# Designing a minibinder against cyanate hydratase

The target is cyanate hydratase from Actinomycetota.

Target sequence: MPTRLDARRAVLAAKKRLGLRWATIADGLGRSVEWTVSALLGQQTLTEQQAVTAGELLELDTGTVEALLLPPVRGADAVDTTDPLVYRLAEVVQVYGTTISELVREEFGDGIVSAIDFELGLERVPDPKGDRAVITLNGKFLPYGPGDDRTA

Starting binder: SKPKIYFDVMVQSLKRENPEGKKLVEEMKEIAKEMREKGYSEELVKKFREKLEKLKKLWEKSDYPKHVKKRMEEFGVDDEKIYEVIKNIN

Computed backbone of the complex, before any changes:
């Protein structure tokens, strides 16, 4: 049976072959474009109906549709470090990660920003000197409880 | 439920990317609301079908993938499917 990463590769190949836009697939799944891409690349849990719908739109075989239902794949193997755009995002974390942490802590106190109650956005902003990509990370702040910071 | 998948794709894609499509979808939603409130009307069904045909023409002229457009033609839409679409358009 194909792995979750095999299913990711099959989705990308089918999308390219068929000329589908991510937005078209997302419309079929009833979710945002950003969530849909994340899920089909193996990083969200799909419902059975969502996997079947993706298989219909992308003309995926049964084995691939079943593999889309496997648990999300997290970690280094799921991240394509050969992609220059992905590499640049890693550099942003290296340069600004601590800055974000300090500013979040000052504004909100000790805690984290949820990766589950979270919305990724992408917007193209026109600019005469070259259009800008505005990436929004919109997550719920989750404060630590009393035991998280001293007794754990 | 394959016909619903392709109808949802057409409606949402055109609503997002085509100002005329957005207007047609909003008008179709108002017709659906009126039928829910006043009941069946041949006149309202006819108006809905006329707007749906305009929406399909916008879809045919769009640059969306041909296999999706072809699958939508293969399923067709009869009066019962139109009512199901009306009930679920929102």
């Amino acid at each position: 049976m194909p792995t979750r990463l095999d299913a990711r590769r099959a989705v990308l190949a089918a999308k390219k072959r068929l000329g589908l836009r991510w937005a078209t697939i997302a419309d079929g799944l009833g979710r945002s474009v950003e969530w849909t891409v994340s899920a089909l690349l193996g990083q969200q849990t799909l419902t059975e109906q969502q996997a079947v719908t993706a298989g219909e739109l992308l003309e995926l075989d049964t084995g691939t549709v079943e593999a889309l239902l496997l648990p999300p794949v997290r970690g280094a193997d799921a991240v394509d470090t050969t992609d220059p755009l992905v590499y640049r995002l890693a550099e942003v974390v290296q340069v600004y990660g601590t800055t974000i942490s300090e500013l979040v802590r000052e504004e909100f106190g000790d805690g984290i920003v949820s990766a589950i109650d979270f919305e990724l956005g992408l917007e193209r902003v026109p600019d005469p000197k070259g259009d800008r990509a505005v990436i929004t990370l919109n997550g719920k702040f989750l404060p630590y409880g009393p035991g998280d910071d001293r007794t754990a | 439920s394959k016909p619903k998948i392709y109808f949802d794709v057409m409606v949402q894609s055109l609503k997002r990317e085509n100002p005329e499509g957005k207007k047609l979808v909003e008008e179709m939603k108002e017709i659906a609301k009126e039928m829910r409130e006043k009941g069946y009307s041949e006149e309202l069904v006819k108006k809905f079908r006329e707007k749906l045909e305009k929406l399909k023409k916008l879809w045919e002229k769009s640059d969306y993938p041909k296999h999706v457009k072809k699958r939508m033609e293969e399923f067709g839409v009869d009066d019962e499917k139109i009512y199901e679409v009306i009930k679920n358009i929102n």

All structures here are computed, so every effect on binding is a prediction rather than a measurement.

## R71->Q

Given R71->Q in the binder's fourth helix, binding is expected to stay about the same. The replacement removes a positive charge, but neither version settles into a credible position on the target. The starting design remains the template, the best design so far.

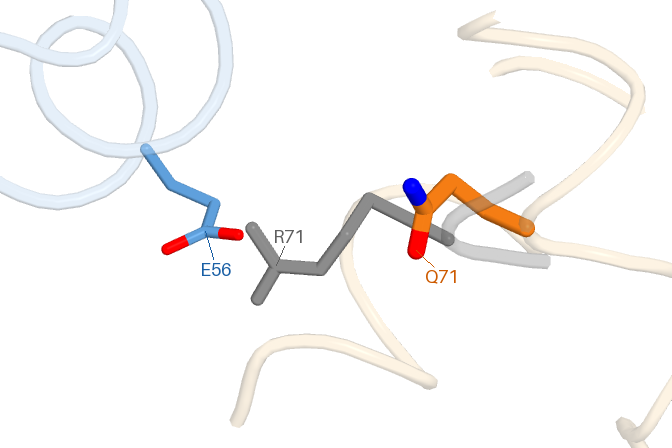
R71->Q near target E56, with the old side chain gray, the new one orange and the target's residues blue. Here and below, any dashes link polar atoms that lie close in one sampled model; some don't hold up in repeat predictions, and the text doesn't count them.

## D63->E

Judged against the template, D63->E confers no real change in predicted binding. This binder loop residue grows longer and stays acidic, and the binder's placement is still uncertain. The template stands.

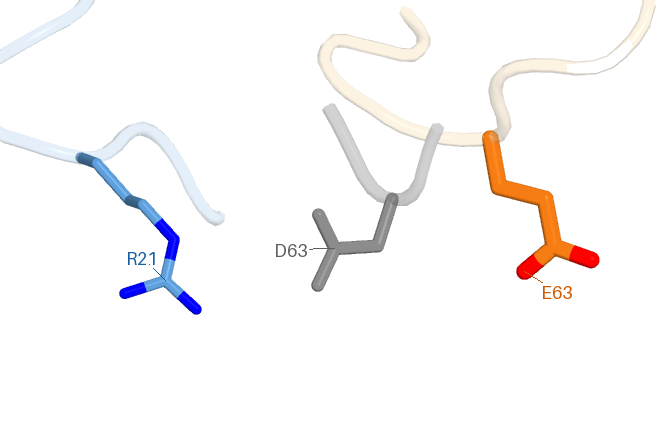
D63->E near target R21.

## D63->P/P65->H

What D63->P/P65->H does to predicted binding is weaken it. The pair effectively shifts a proline along the binder loop and removes an acid. With neither design reliably docked, contacts cannot explain the decline, and the mutant is dropped.

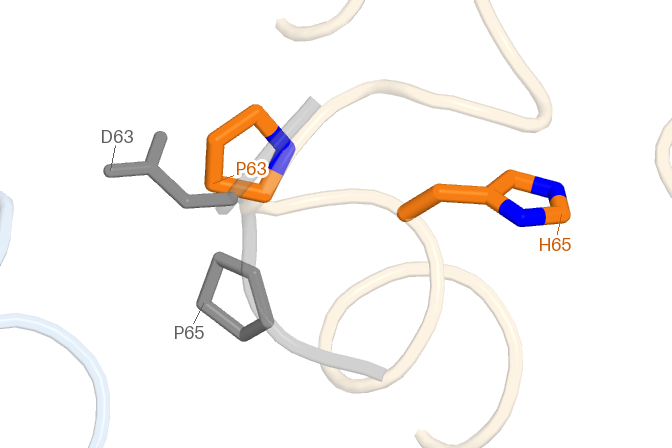
D63->P/P65->H, with the old binder laid onto the new pose and no target residue close enough to draw.

## D8->M

D8->M is a large predicted gain for binding. The binder now takes up a well-defined position, with M8 in its first helix resting against target G28. Glycine leaves room on a helix surface that a flexible, nonpolar side chain can fill, whereas aspartate would probably be costly to bury so near target D27. This mutant becomes the template.

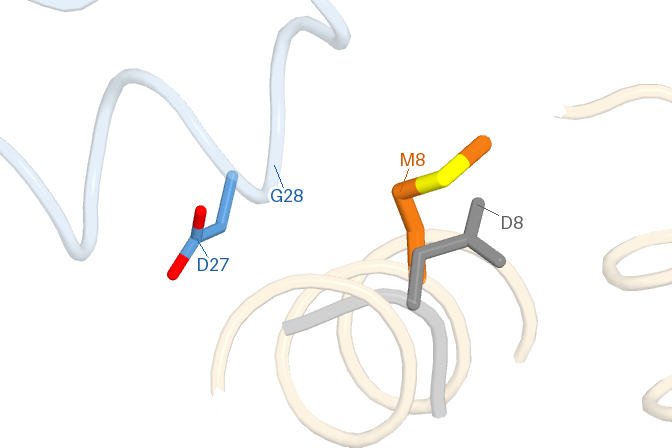
D8->M beside target D27 and G28.

## I5->M/V9->K

Against the target, I5->M/V9->K is predicted to perform far worse than the template. Binder I5 lies against target T53, E56 and L57, and binder V9 also meets L57, but the mutant has no dependable docking. A charge in this largely nonpolar patch is a plausible cause, though the two replacements are not separated. Neither is kept.

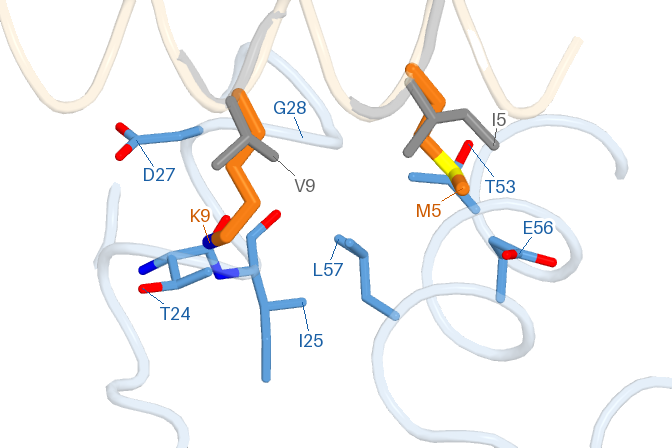
I5->M/V9->K laid onto the earlier design's pose, with target residues including T24, D27, T53, E56 and L57.

## R16->Y/V68->I

If R16->Y/V68->I is tested, it is predicted to come out far behind the template. Binder R16 forms a salt bridge with target D27, despite sitting near the like charge of target R21, while binder V68 only grazes target L20 and T24. The mutant cannot be placed reliably, perhaps because of the missing bridge or the added bulk at 68, and is set aside.

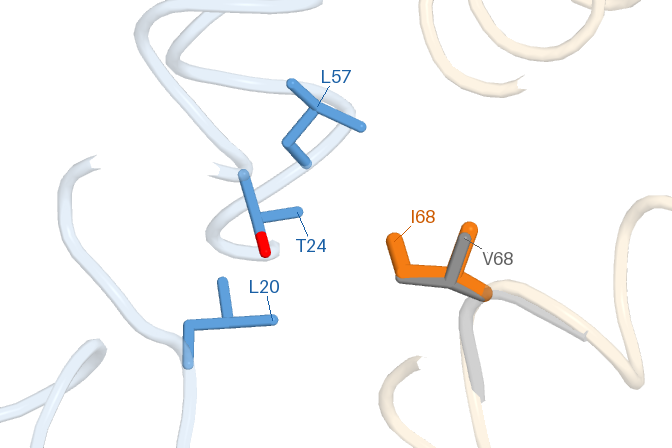
V68->I near target L20, T24 and L57.

## V9->Q

Given V9->Q, the model expects greatly diminished binding. Binder V9's contact with target L57 gives way to an unresolved complex. This single replacement suggests that the position needs a compact, nonpolar side chain, with a longer polar one fitting poorly against leucine. V9 stays.

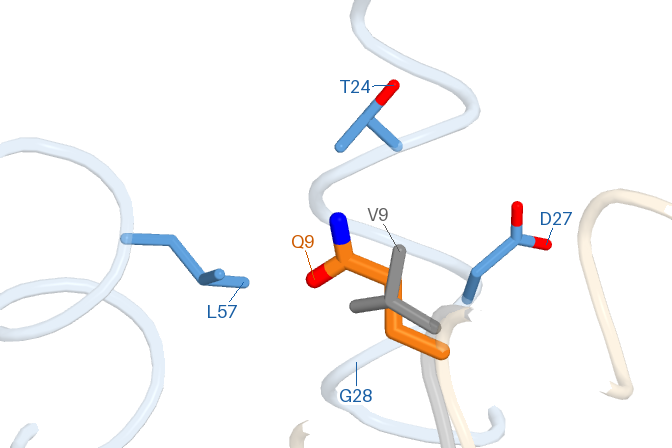
V9->Q laid onto the earlier design's pose, near target T24, D27, G28 and L57.

## M8->N

Compared with the template, M8->N confers diminished binding in the model. Binder N8 gives up methionine's contact with target G28 and merely brushes target D27. Like the original aspartate, it is probably too short and polar to cover that surface. M8 stays.

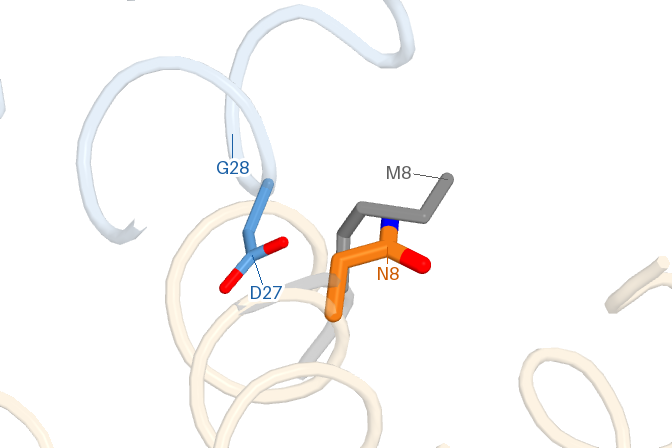
M8->N beside target D27 and G28.

## K2->Y/R16->H

K2->Y/R16->H is predicted to weaken binding sharply. The template has salt bridges at both ends of its first helix, from binder K2 to target E56 and from binder R16 to target D27. Neither new ring is likely to supply a full positive charge, and the docking becomes uncertain. The pair is discarded, with each replacement's share unknown.

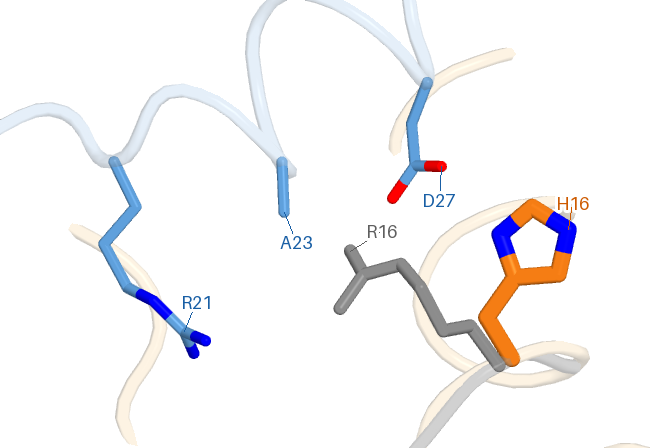
R16->H near target R21, A23 and D27.

## I5->L/R16->N

I5->L/R16->N is a large predicted loss for binding, and no clear complex forms. Leucine changes the shape that binder position 5 presents to target T53, E56 and L57, while asparagine cannot keep the salt bridge to target D27. All three mutants lacking binder R16 fare badly, which suggests it matters, although each carries a second replacement. The template is unchanged.

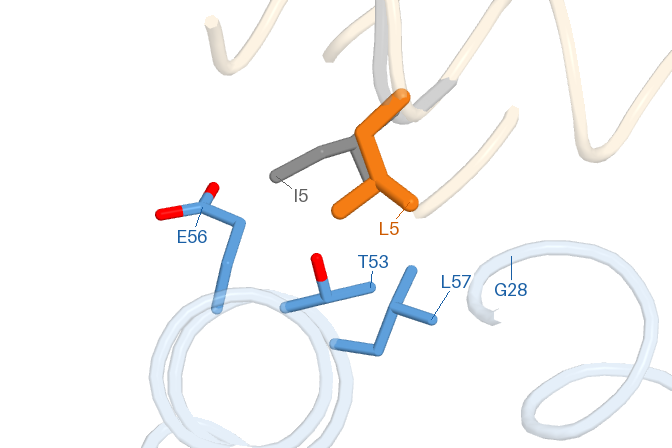
I5->L laid onto the earlier design's pose, near target G28, T53, E56 and L57.

## Q12->R/Y64->H

The Q12->R/Y64->H mutant is predicted to perform better than the template. Binder R12 keeps glutamine's contact with target D27 and adds a hydrogen bond to its backbone. In the binder loop, H64 still touches and hydrogen-bonds to target T24, but trades tyrosine's bond to target D27 for one to target R21.

Elsewhere, binder S13 gains a hydrogen bond to target D27 and binder D63 a salt bridge to target R21, while binder H67 lets go of target L20 and the L57 backbone. The richer polar network may explain the gain, and both replacements enter the template.

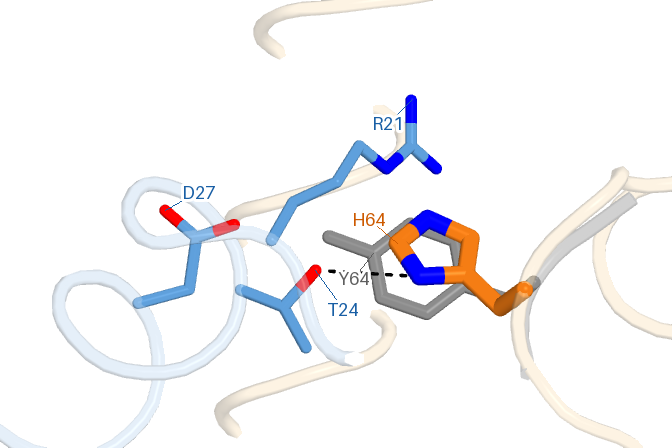
Y64->H near target R21, T24 and D27.

## H64->P/H67->P

If H64->P/H67->P is tested, it should come out ahead of the template, according to the model. Binder P64 has no lasting contact with the target, and P67 retains histidine's contact with target L18. The new interactions of binder S13 and D63 disappear, but binder R12 now reaches target G30 and binder P65 settles against target T24.

The prolines may stiffen the loop and the start of the fourth helix in a shape that fits, outweighing the lost polar bonds. Both are carried forward.

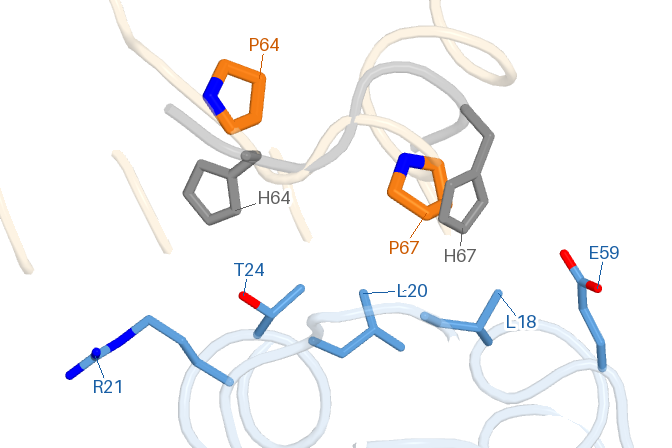
H64->P/H67->P near target L18, L20, R21, T24 and E59.

## K2->I/I5->T

Given K2->I/I5->T, the model expects much weaker binding. Binder I2 loses lysine's salt bridge and contact with target E56. Binder T5 hydrogen-bonds to E56 and still meets target L57, but leaves target T53.

Binder Y6 also loses its hold on target E56, and target L20 is met by binder P67 instead of P65. The start of the first helix seems less firmly seated, and the template stands.

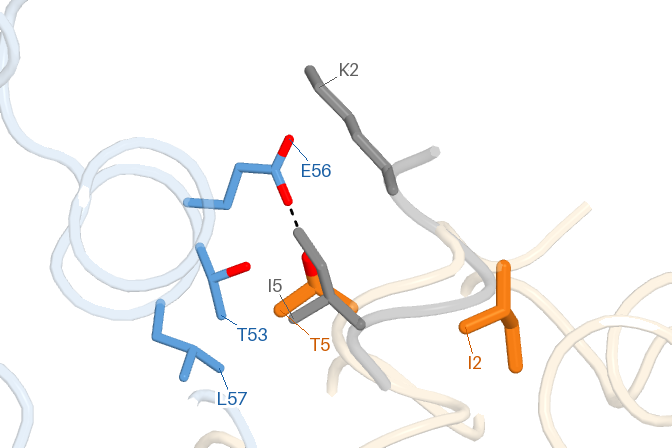
K2->I/I5->T near target T53, E56 and L57.

## Y6->R/V9->H

Judged against the template, Y6->R/V9->H confers greatly diminished predicted binding. Binder Y6 hydrogen-bonds to target E56 and lies across both E56 and L57, while binder V9 nestles against target D27 and L57. The mutant has no trustworthy placement and is dropped. Histidine fits the pattern of larger, polar residues faring poorly at 9, though arginine at 6 may contribute.

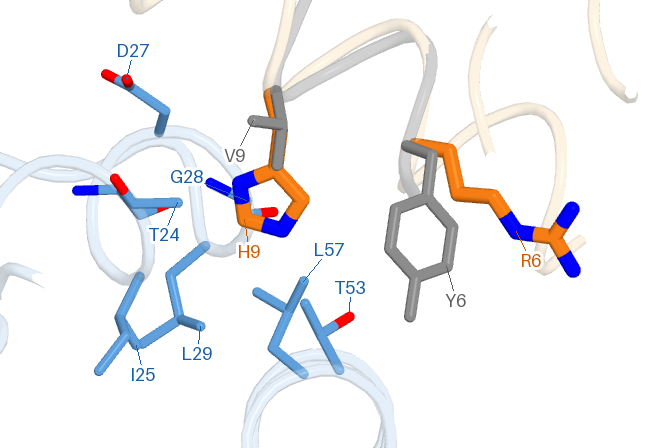
Y6->R/V9->H laid onto the earlier design's pose, with target residues including T24, D27, G28, T53 and L57.

## Y6->Q/R71->A

What Y6->Q/R71->A does to predicted binding is weaken it greatly. It removes both the binder's aromatic ring over target E56 and L57 and the salt bridge from binder R71 to target E56, leaving the docking unresolved. Either loss could be responsible. The earlier indifference to R71->Q says little, since that binder had no defined interface. Y6 and R71 stay.

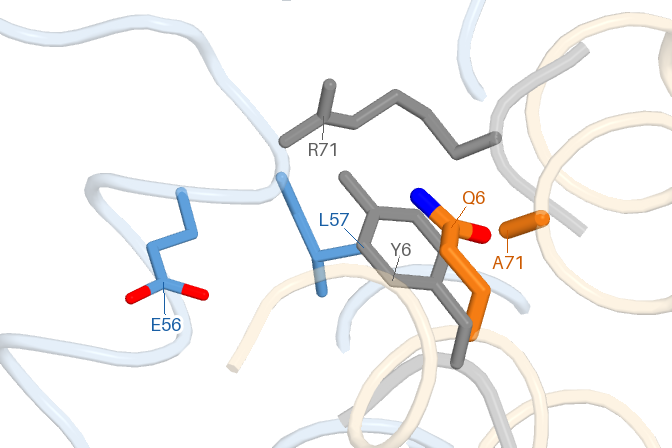
Y6->Q/R71->A near target E56 and L57.

## I5->T/R36->E

I5->T/R36->E is roughly binding-neutral in the model, so the template is retained. This time binder T5 touches both target T53 and L57 while hydrogen-bonding to E56. Binder position 36, in the second helix, makes no regular contact before or after.

Binder K2 loses its salt bridge to target E56, binder Y6 swaps its E56 contacts for a bond to that residue's backbone, and binder N90 bonds to the backbone of target G30. Threonine can evidently be tolerated at 5, which points toward K2->I in the earlier pair, although the lost salt bridge alone cannot explain that result.

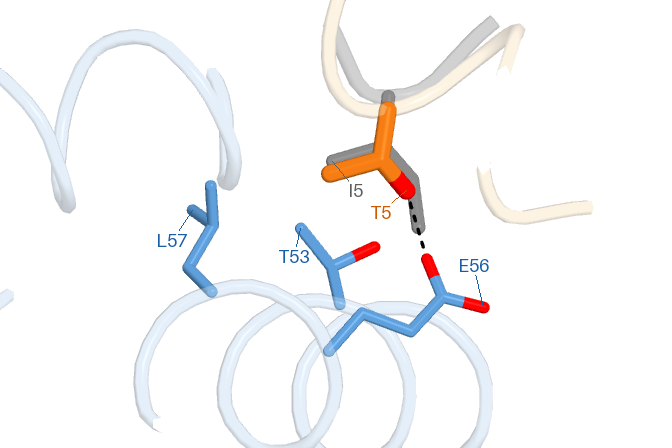
I5->T near target T53, E56 and L57.

## R12->K

The R12->K mutant is predicted to perform far worse than the template. Binder K12 still touches target D27 but loses the backbone hydrogen bond and the contact with target G30, and binder P65 comes away from target T24. Since the charge is preserved, arginine's reach and broad hydrogen-bonding tip are probably what count. R12 stays.

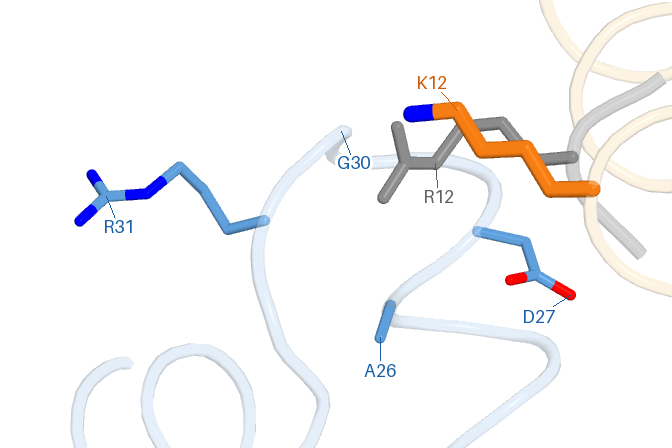
R12->K near target A26, D27, G30 and R31.

## P67->Y/R71->K

If P67->Y/R71->K is tested, it is expected to come out far behind the template. Binder Y67 leaves target L18 to touch and hydrogen-bond to target E59. Binder K71 fails to hold the salt bridge to target E56, and binder P65 again loses target T24. The new bond apparently cannot offset these losses, and neither replacement is kept.

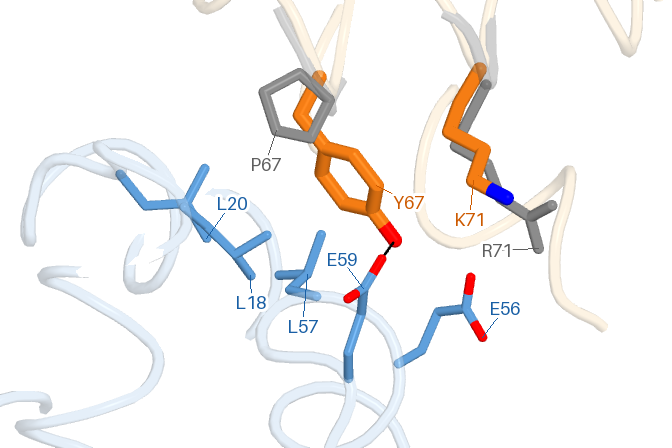
P67->Y/R71->K near target L18, L20, E56, L57 and E59.

## D8->M/Q12->R/Y64->P/H67->P

The best design overall carries these four replacements. It has a confidently modeled interface and is predicted to bind far better than the starting binder.

Final binder: SKPKIYFMVMVRSLKRENPEGKKLVEEMKEIAKEMREKGYSEELVKKFREKLEKLKKLWEKSDPPKPVKKRMEEFGVDDEKIYEVIKNIN

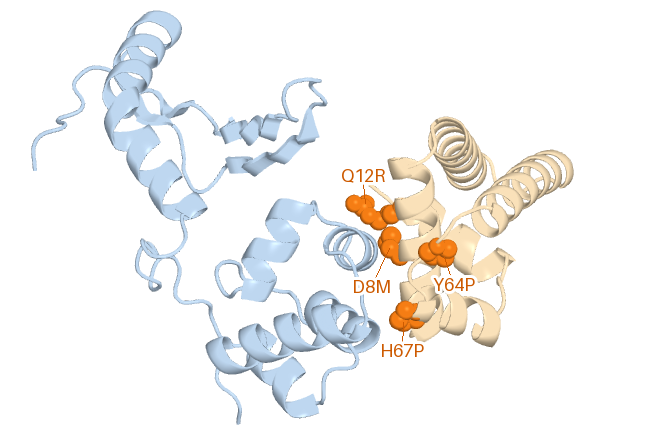
The final complex, with the target pale blue, the binder pale orange and the side chains that differ from the start shown as orange spheres.

The predictions favor a binder whose first helix lays nonpolar side chains over target G28, T53 and L57. Binder position 8 prefers a long nonpolar residue such as methionine, and position 9 a compact one such as valine. Position 5 suits a branched residue, isoleucine or possibly threonine, and the tyrosine at 6 appears useful for covering target L57 while bonding to E56.

Around that core, the models favor positive side chains facing the target's acids: binder K2 and R71 at target E56, and binder R12 and R16 at target D27. The case for arginine is clearest at 12, while support for the others comes from paired replacements. A proline-rich stretch completes the site, with binder P65 against target L20 and T24 and binder P67 against target L18.

The predictions argue against short polar residues at binder position 8, larger polar or charged ones at 9, and lysine at 12. They also discourage giving up established contacts around target E56, D27 and L18 for an isolated new hydrogen bond.